A tryptophan on a helix was the most distinctive residue of the site chosen on the target, a DUF4143 domain-containing protein from Shewanella. The binder was an 81-residue helical miniprotein. All structures and binding outcomes described here were estimated by computation, and none was measured.

Target sequence: MDKWSFLATVLEDDGRISEAIATGAAWEIWMQVELMIACRRLGWSVARELPYPAPLERKRLDMMFSDGREKVALELKVESAQTSGDALMAKVEDDRHKLALYPQSPGLSRWLLVLGYSWPVRCAMEDLERQQPERVILRIRGGIAAMLWEI

Starting binder: DEDDEEEQLQKAVKFLKKYQRRFLRDRRKAKDKNGNGEVSKEDLVKLEKDFYKYQDKAIKRFKLSYPKQFKLQKAADKLVQ

Predicted starting complex, target first:
Amino acid sequence: MDKWSFLATVLEDDGRISEAIATGAAWEIWMQVELMIACRRLGWSVARELPYPAPLERKRLDMMFSDGREKVALELKVESAQTSGDALMAKVEDDRHKLALYPQSPGLSRWLLVLGYSWPVRCAMEDLERQQPERVILRIRGGIAAMLWEI
Amino acid sequence: DEDDEEEQLQKAVKFLKKYQRRFLRDRRKAKDKNGNGEVSKEDLVKLEKDFYKYQDKAIKRFKLSYPKQFKLQKAADKLVQ
Repeated sequence: MDKWSFLATVLEDDGRISEAIATGAAWEIWMQVELMIACRRLGWSVARELPYPAPLERKRLDMMFSDGREKVALELKVESAQTSGDALMAKVEDDRHKLALYPQSPGLSRWLLVLGYSWPVRCAMEDLERQQPERVILRIRGGIAAMLWEI
Repeated sequence: DEDDEEEQLQKAVKFLKKYQRRFLRDRRKAKDKNGNGEVSKEDLVKLEKDFYKYQDKAIKRFKLSYPKQFKLQKAADKLVQ
């Protein structure tokens, strides 16, 4: 699966993301639905809120995408009125740790997607990309930053 | 009300414009120091940090609601592009 093409899909309509942010509402679930729709249009199967495999079945995976050969286990975090700046980045670290517990298997990628807009968050994302260029990619469009972190 | 909030946003933008001139001057000096006509990433981050601290001050001073804070962020980004 091409990480850069996925980020381009995520940011295809950065204007809608900006509108969602501007409401001040929690918009993470809305973004999950938008991604499900986009992935279905690409021919991928999608599911939300899947339990982690035993013995971690109390944990929930935000999204799973599959083309029948490859799978992506995805955790999503977004910057919002409720969670911004350093608080967002702390939750991103929590999600990184959580996703690292998802069992690896052939054909499965584990992706942490983070969407943000504030200067402190964009700086943190740029630092992560610089520190781990083999695992972290970043695209900024229309003031919206999308960071993809392969765990 | 909405009219008062928009007035406060416009005041916050005007406040940031005062510091835009300093940012542009300092960015030009950093370009000259580097010798190749470009600002190093390290210098740019430092200049941006100095500028964006005034965005934080404006949010507090003008008591901006979250939608207006987001609009101010977009305005700040344009001022330093």

The binder's second helix lay against that tryptophan, Trp119, while its third helix reached target Ile21, Ala22, Tyr117 and Arg122. Each variant was made from the best design so far, called the baseline. All mutations were in the binder.

## Variant 1: Lys49Arg and Tyr66Met

With Lys49Arg and Tyr66Met, interaction with the target was predicted to be disfavoured. Lys49 had rested on target Trp119. Tyr66 had packed against target Ile21, Gly24, Ser80 and Ala81, hydrogen bonding to Tyr117 and the Ala81 backbone. Methionine cannot reproduce those bonds, but the variant had no reliable pose, and neither mutation could be singled out.

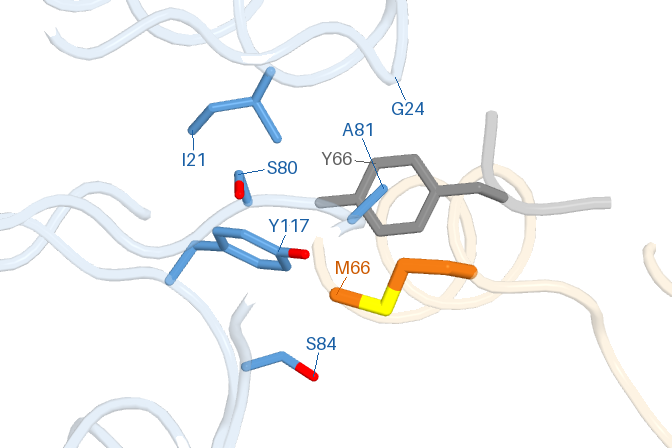
Tyr66Met near target Ile21, Ala81 and Tyr117, with the old side chain gray, the new one orange and target residues blue. The close-ups each come from a single predicted structure, whose polar contacts are dashed; the description keeps to bonds found in a majority of the models.

## Variant 2: Tyr66Val

The binder bearing Tyr66Val was predicted to engage the target far less tightly than the baseline. No dependable pose emerged. Valine lacks tyrosine's reach and hydroxyl, and in this setting it apparently offered nothing to replace the contacts around target Ala81 and Tyr117.

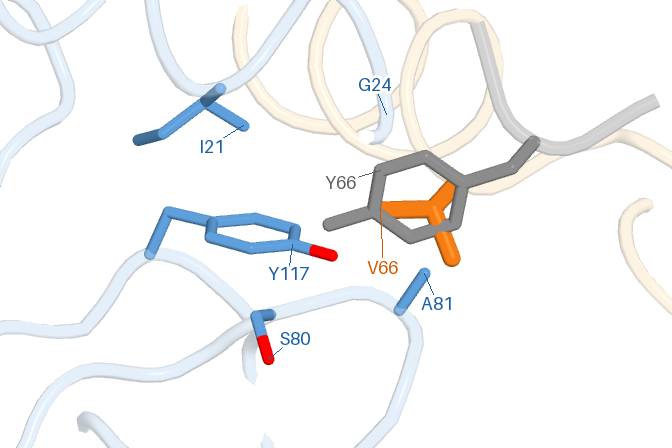
Tyr66Val near target Ile21, Gly24, Ala81 and Tyr117.

## Variant 3: Lys41Arg

With Lys41Arg, the baseline was outperformed in predicted binding. Lysine had formed a salt bridge with target Glu126. Arginine kept it and also reached Asp127, despite approaching the positive Arg130. Its broad guanidinium group probably suited the neighbouring carboxylates. Elsewhere, binder Lys74 gained hydrogen bonds to target Ser18 and the Gly142 backbone. This variant became the baseline.

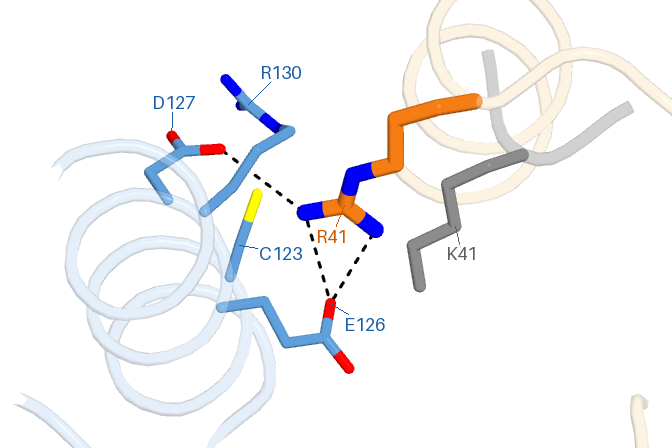
Lys41Arg beside target Glu126, Asp127 and Arg130.

## Variant 4: Glu48Asp and Asp77Asn

Under Glu48Asp and Asp77Asn, the modelled interaction was strongly disfavoured. Glu48 had packed against target Trp119 and hydrogen bonded to it, while Asp77 had formed a salt bridge with target Arg122. One mutation shortened a side chain and the other removed a charge. Either could explain why the binder was no longer placed with confidence.

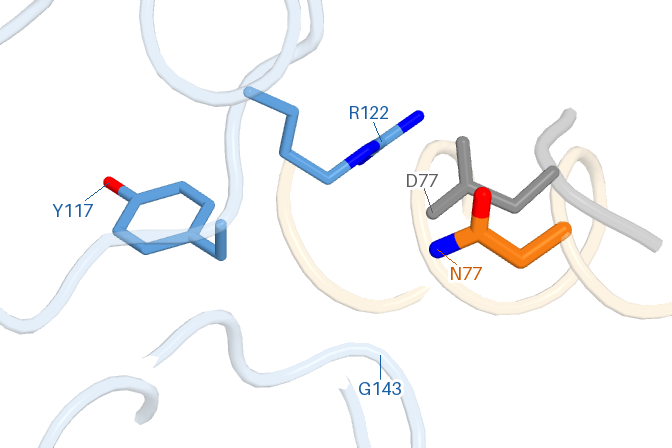
Asp77Asn, overlaid on the earlier pose, near target Tyr117 and Arg122.

## Variant 5: Glu48Thr and Phe70Tyr

The binder carrying Glu48Thr and Phe70Tyr was expected to bind far less tightly than the baseline, and its position was uncertain. Threonine lacks the length and carboxylate with which Glu48 had met target Trp119. Tyrosine added a hydroxyl to a ring that had lain against target Ser18, Ile21, Ala22 and Tyr117. This variant alone could not separate the effects.

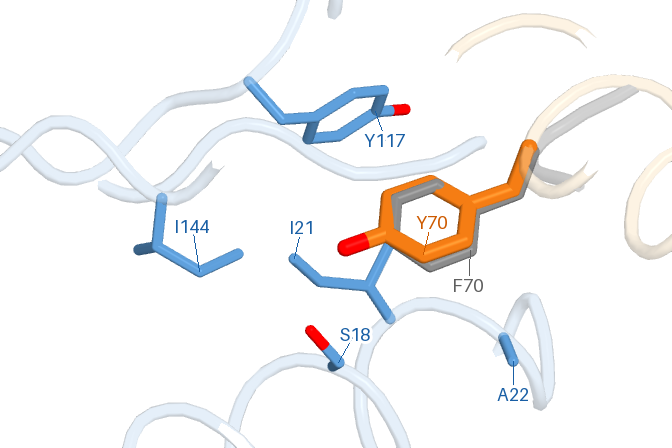
Phe70Tyr, overlaid on the earlier pose, near target Ser18, Ile21, Ala22 and Tyr117.

## Variant 6: Lys49Met and Lys74Asn

Against Lys49Met and Lys74Asn, the baseline remained much the better predicted binder. Methionine could in principle pack on target Trp119 as Lys49 had, whereas asparagine might fall short of Lys74's partners, target Ser18 and Gly142. Without a trustworthy pose, both ideas remained conjecture.

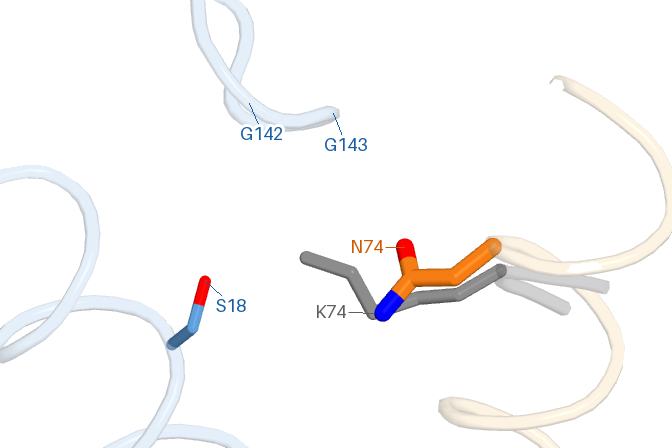
Lys74Asn near target Ser18 and Gly142.

## Variant 7: Asp77Gln

Under Asp77Gln, predicted interaction was strongly disfavoured, and no convincing complex was found. Glutamine is longer than aspartate and neutral, so it cannot form the salt bridge with target Arg122. Because this mutation stood alone, it suggested that the charge pair was an important anchor.

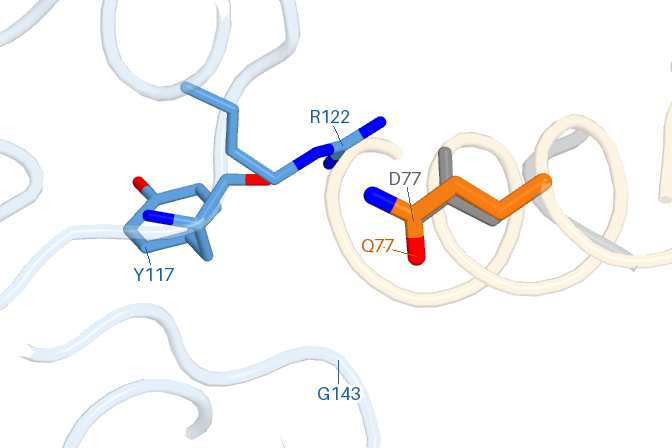
Asp77Gln, overlaid on the earlier pose, near target Tyr117 and Arg122.

## Variant 8: Tyr52Glu and Phe70Leu

The binder bearing Tyr52Glu and Phe70Leu engaged the target far less tightly in the model, with no settled orientation. In the baseline, Tyr52 packed on target Trp119 and hydrogen bonded to Arg122, while Phe70 covered target Ile21 and Ala22. Both flat aromatic faces disappeared together, so the cost of each was unknown.

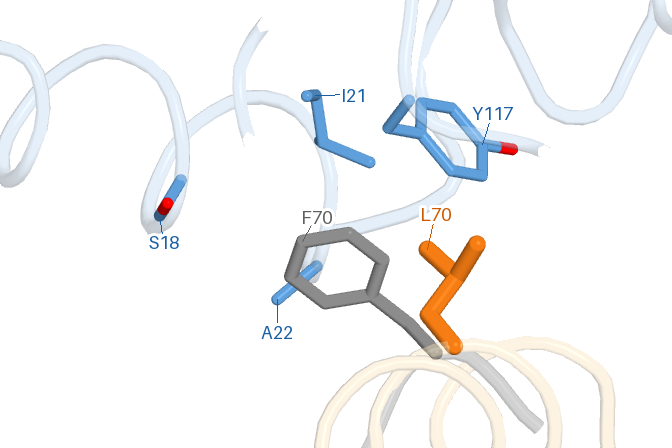
Phe70Leu, overlaid on the earlier pose, near target Ile21, Ala22 and Tyr117.

## Variant 9: Glu48Lys and Lys49Val

Compared with Glu48Lys and Lys49Val, the baseline was the better computed binder. Val49 still packed on target Trp119, but Lys48 made no lasting contact. Binder Arg41 lost its salt bridges and Val45 left Trp119. New contacts, including those of binder Asp56 with Trp119, apparently did not compensate.

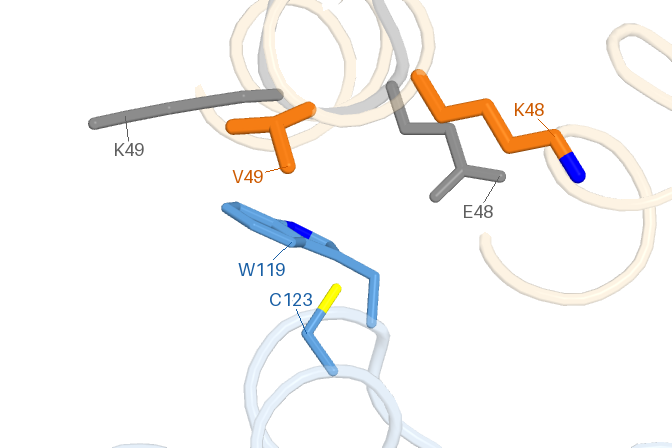
Glu48Lys and Lys49Val near target Trp119 and Cys123.

## Variant 10: Glu48Lys

With Glu48Lys alone, interaction was predicted to be disfavoured. Glutamate can accept a hydrogen bond from the indole NH of target Trp119, whereas lysine cannot, and Lys48 again found no stable partner. Binder Val45 also left Trp119, and Arg41 lost target Glu126, suggesting that Glu48 helped position the whole helix.

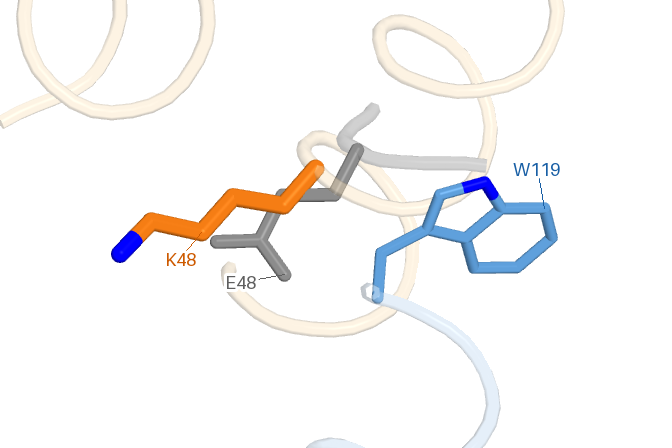
Glu48Lys near target Trp119.

## Variant 11: Phe70Arg

The binder bearing Phe70Arg was predicted to hold the target far less tightly than the baseline. It could not be placed reliably. A flexible, charged side chain was probably a poor substitute for a ring on the largely nonpolar surface of target Ile21, Ala22 and Tyr117.

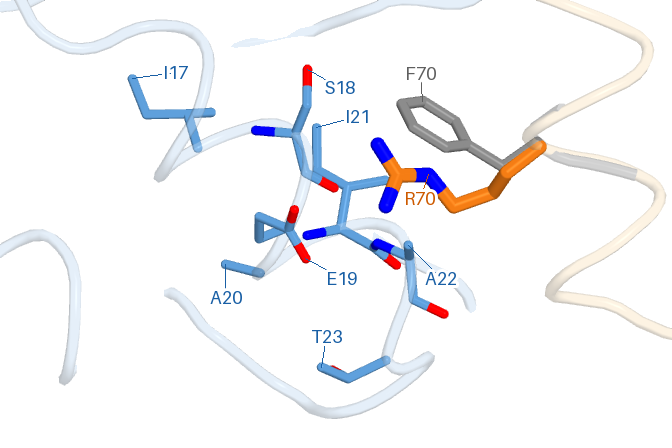
Phe70Arg, overlaid on the earlier pose, near target Ser18, Ile21 and Ala22.

## Variant 12: Arg41Leu and Phe70Asn

Against Arg41Leu and Phe70Asn, the baseline was by far the better predicted binder. Leucine removed the charge facing target Glu126 and Asp127, while asparagine replaced the ring on target Ile21 and Ala22 with a small polar group. Both were plausible mismatches, but no firm pose was available to distinguish them.

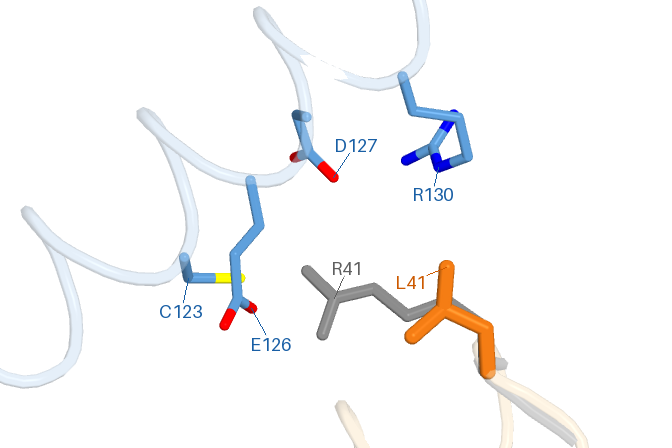
Arg41Leu, overlaid on the earlier pose, near target Glu126, Asp127 and Arg130.

## Variant 13: Phe70Tyr

Under Phe70Tyr alone, the modelled interaction was favoured. The ring kept its packing on target Ser18, Ile21, Ala22 and Tyr117, and a new hydrogen bond to Ser18 apparently outweighed the loss of binder Lys74's bonds to Ser18 and Gly142. In hindsight, Glu48Thr was the likely liability in variant 5. Tyr70 joined the baseline.

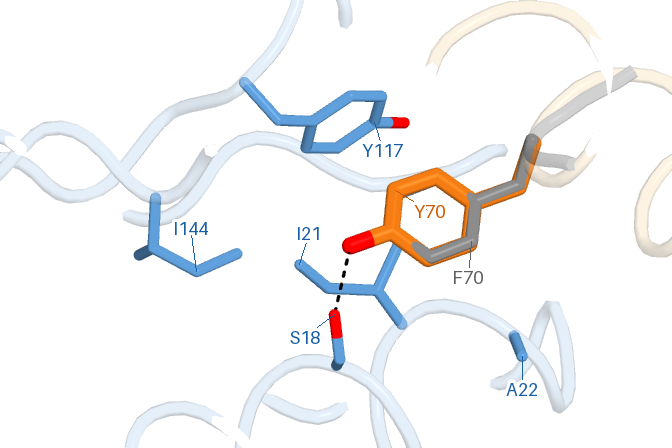
Phe70Tyr beside target Ser18, Ile21, Ala22 and Tyr117.

## Variant 14: Val45Arg and Lys74Arg

The binder carrying Val45Arg and Lys74Arg was predicted to engage the target more tightly than the baseline. Val45 had packed on target Trp119 and Cys123. Arg45 gave up Trp119 but hydrogen bonded to the Cys123 backbone and formed salt bridges with Glu126 and Asp127. Where Lys74 had only grazed target Ser18, Arg74 hydrogen bonded to it and to the Gly142 backbone. Either could have supplied the gain, and both were carried forward.

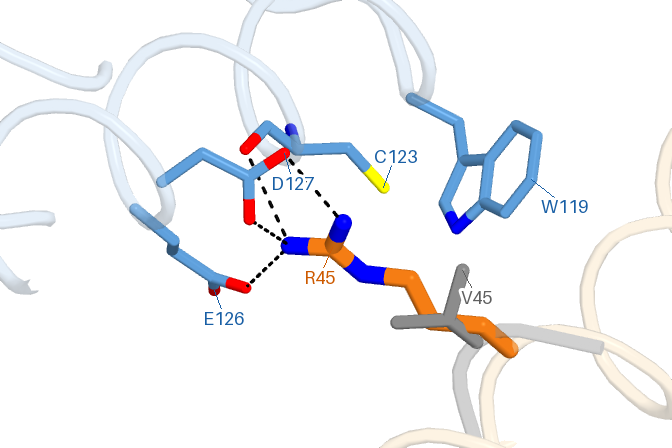
Val45Arg beside target Trp119, Cys123, Glu126 and Asp127.

## Variant 15: Ile59Val

With Ile59Val, the baseline was roughly matched in predicted binding. Neither side chain made persistent contact with the target, which probably explained why removing a methyl group mattered so little. Ile59 was retained.

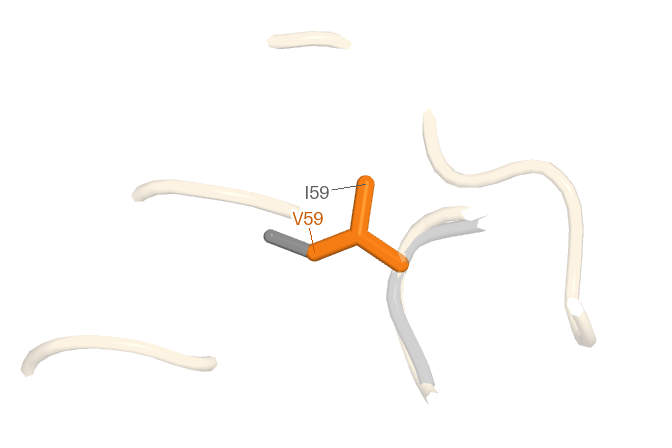
Ile59Val, with no target residue close enough to be drawn.

## Variant 16: Arg41Asp and Arg45Glu

Under Arg41Asp and Arg45Glu, computed interaction was strongly disfavoured. Asp41 lost the salt bridge to target Glu126 and found no steady replacement. Glu45 packed on Trp119 instead of pairing with Glu126 and Asp127. Reversing both charges presumably set an acidic binder surface against an acidic target patch.

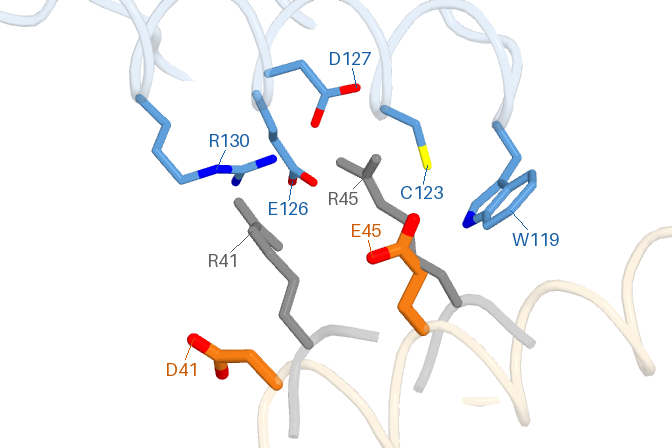
Arg41Asp and Arg45Glu near target Trp119, Glu126, Asp127 and Arg130.

## Variant 17: Arg45Glu

The binder bearing only Arg45Glu was expected to bind far less tightly than the baseline. The salt bridges and the bond to the target's Cys123 backbone vanished, and Glu45 sat close to the like-charged Asp127. Lost attraction and added repulsion probably acted together, even with Arg41 still present.

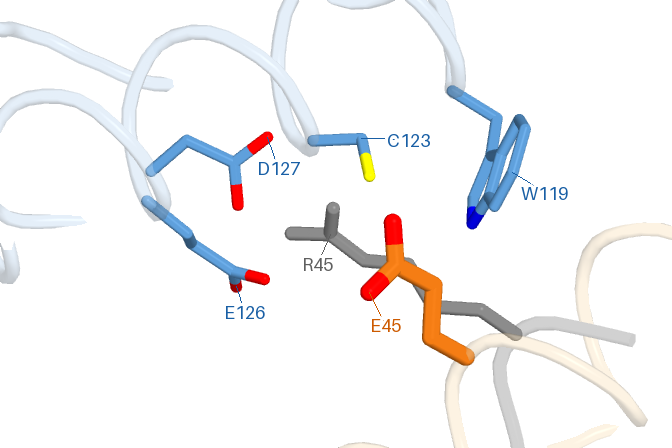
Arg45Glu near target Cys123, Glu126 and Asp127.

## Variant 18: Tyr66Pro and Pro67Ala

With Tyr66Pro and Pro67Ala, the baseline was outperformed as a predicted binder. Pro66 packed on target Gly24 and Ala81 but lacked tyrosine's hydrogen bonds. Ala67 only brushed target Ala22, on which Pro67 had packed. Binder Gln73 gained packing on target Tyr117, while Tyr52 lost its bond to Arg122. These contacts did not explain the improvement, although moving the rigid proline may have reseated the third helix. Both mutations entered the baseline.

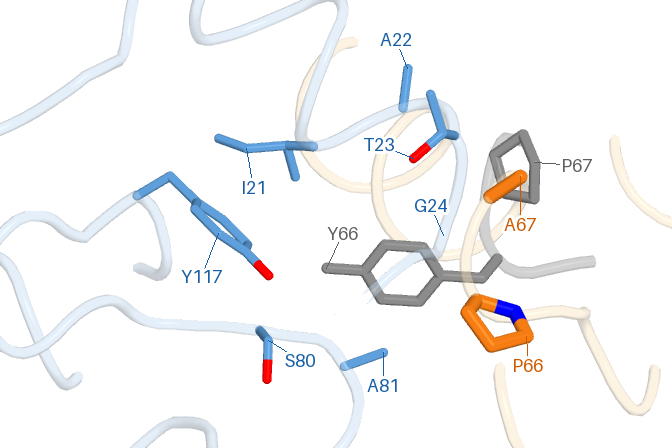
Tyr66Pro and Pro67Ala near target Ala22, Gly24, Ala81 and Tyr117.

## Variant 19: Arg41Gln and Tyr52Asn

Under Arg41Gln and Tyr52Asn, interaction was predicted to be strongly disfavoured, with no credible binding arrangement. Neutral glutamine could not preserve the salt bridge to target Glu126, and asparagine lacked the ring that had rested on target Trp119. Their separate contributions remained unresolved.

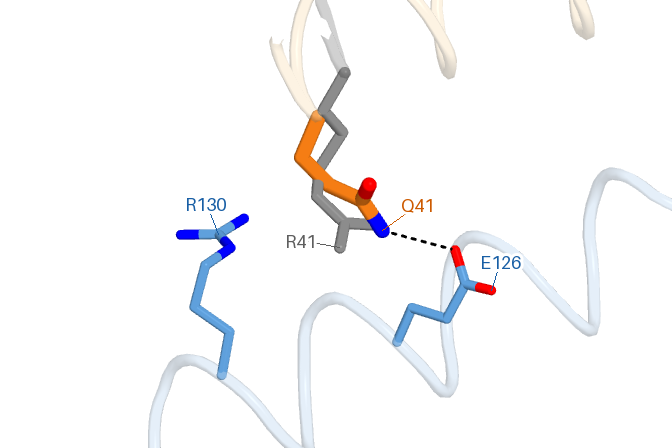
Arg41Gln near target Glu126 and Arg130.

## What the predictions favoured

The best design was variant 18, which carried Lys41Arg, Val45Arg, Tyr66Pro, Pro67Ala, Phe70Tyr and Lys74Arg. Its interface was modelled with confidence, and it was predicted to bind far better than the starting design.

Final binder: DEDDEEEQLQKAVKFLKKYQRRFLRDRRKAKDKNGNGEVSREDLRKLEKDFYKYQDKAIKRFKLSPAKQYKLQRAADKLVQ

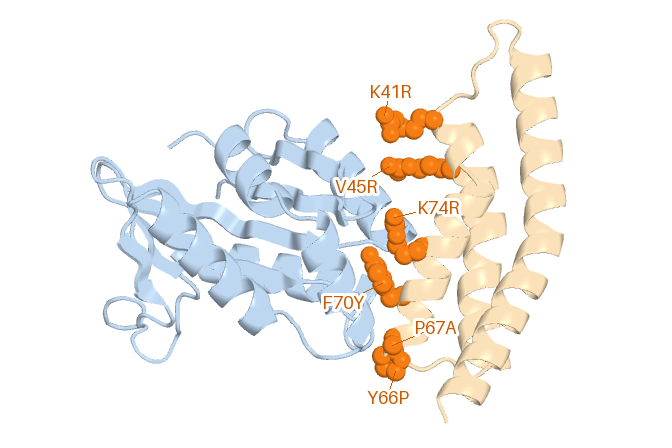
The final complex, with the target pale blue, the binder pale orange and side chains that differ from the start as orange spheres.

On the binder's second helix, the predictions favoured arginines at positions 41 and 45, facing target Glu126 and Asp127. They also favoured Glu48 as a hydrogen bond partner for target Trp119. Lys49 and Tyr52 packed against the same ring, although neither was tested alone.

On the third helix, they favoured an aromatic residue at position 70, preferably tyrosine, to cover target Ile21, Ala22 and Tyr117 and bond to Ser18. Aspartate at 77 paired with target Arg122. Arg74, reaching the target's Gly142 backbone, and Pro66 with Ala67 were supported only in combination.

The changes to avoid, on these predictions, were an acid at position 45, a positive charge at 48 or 70, loss of the carboxylate at 77, and simply trimming Tyr66 to valine.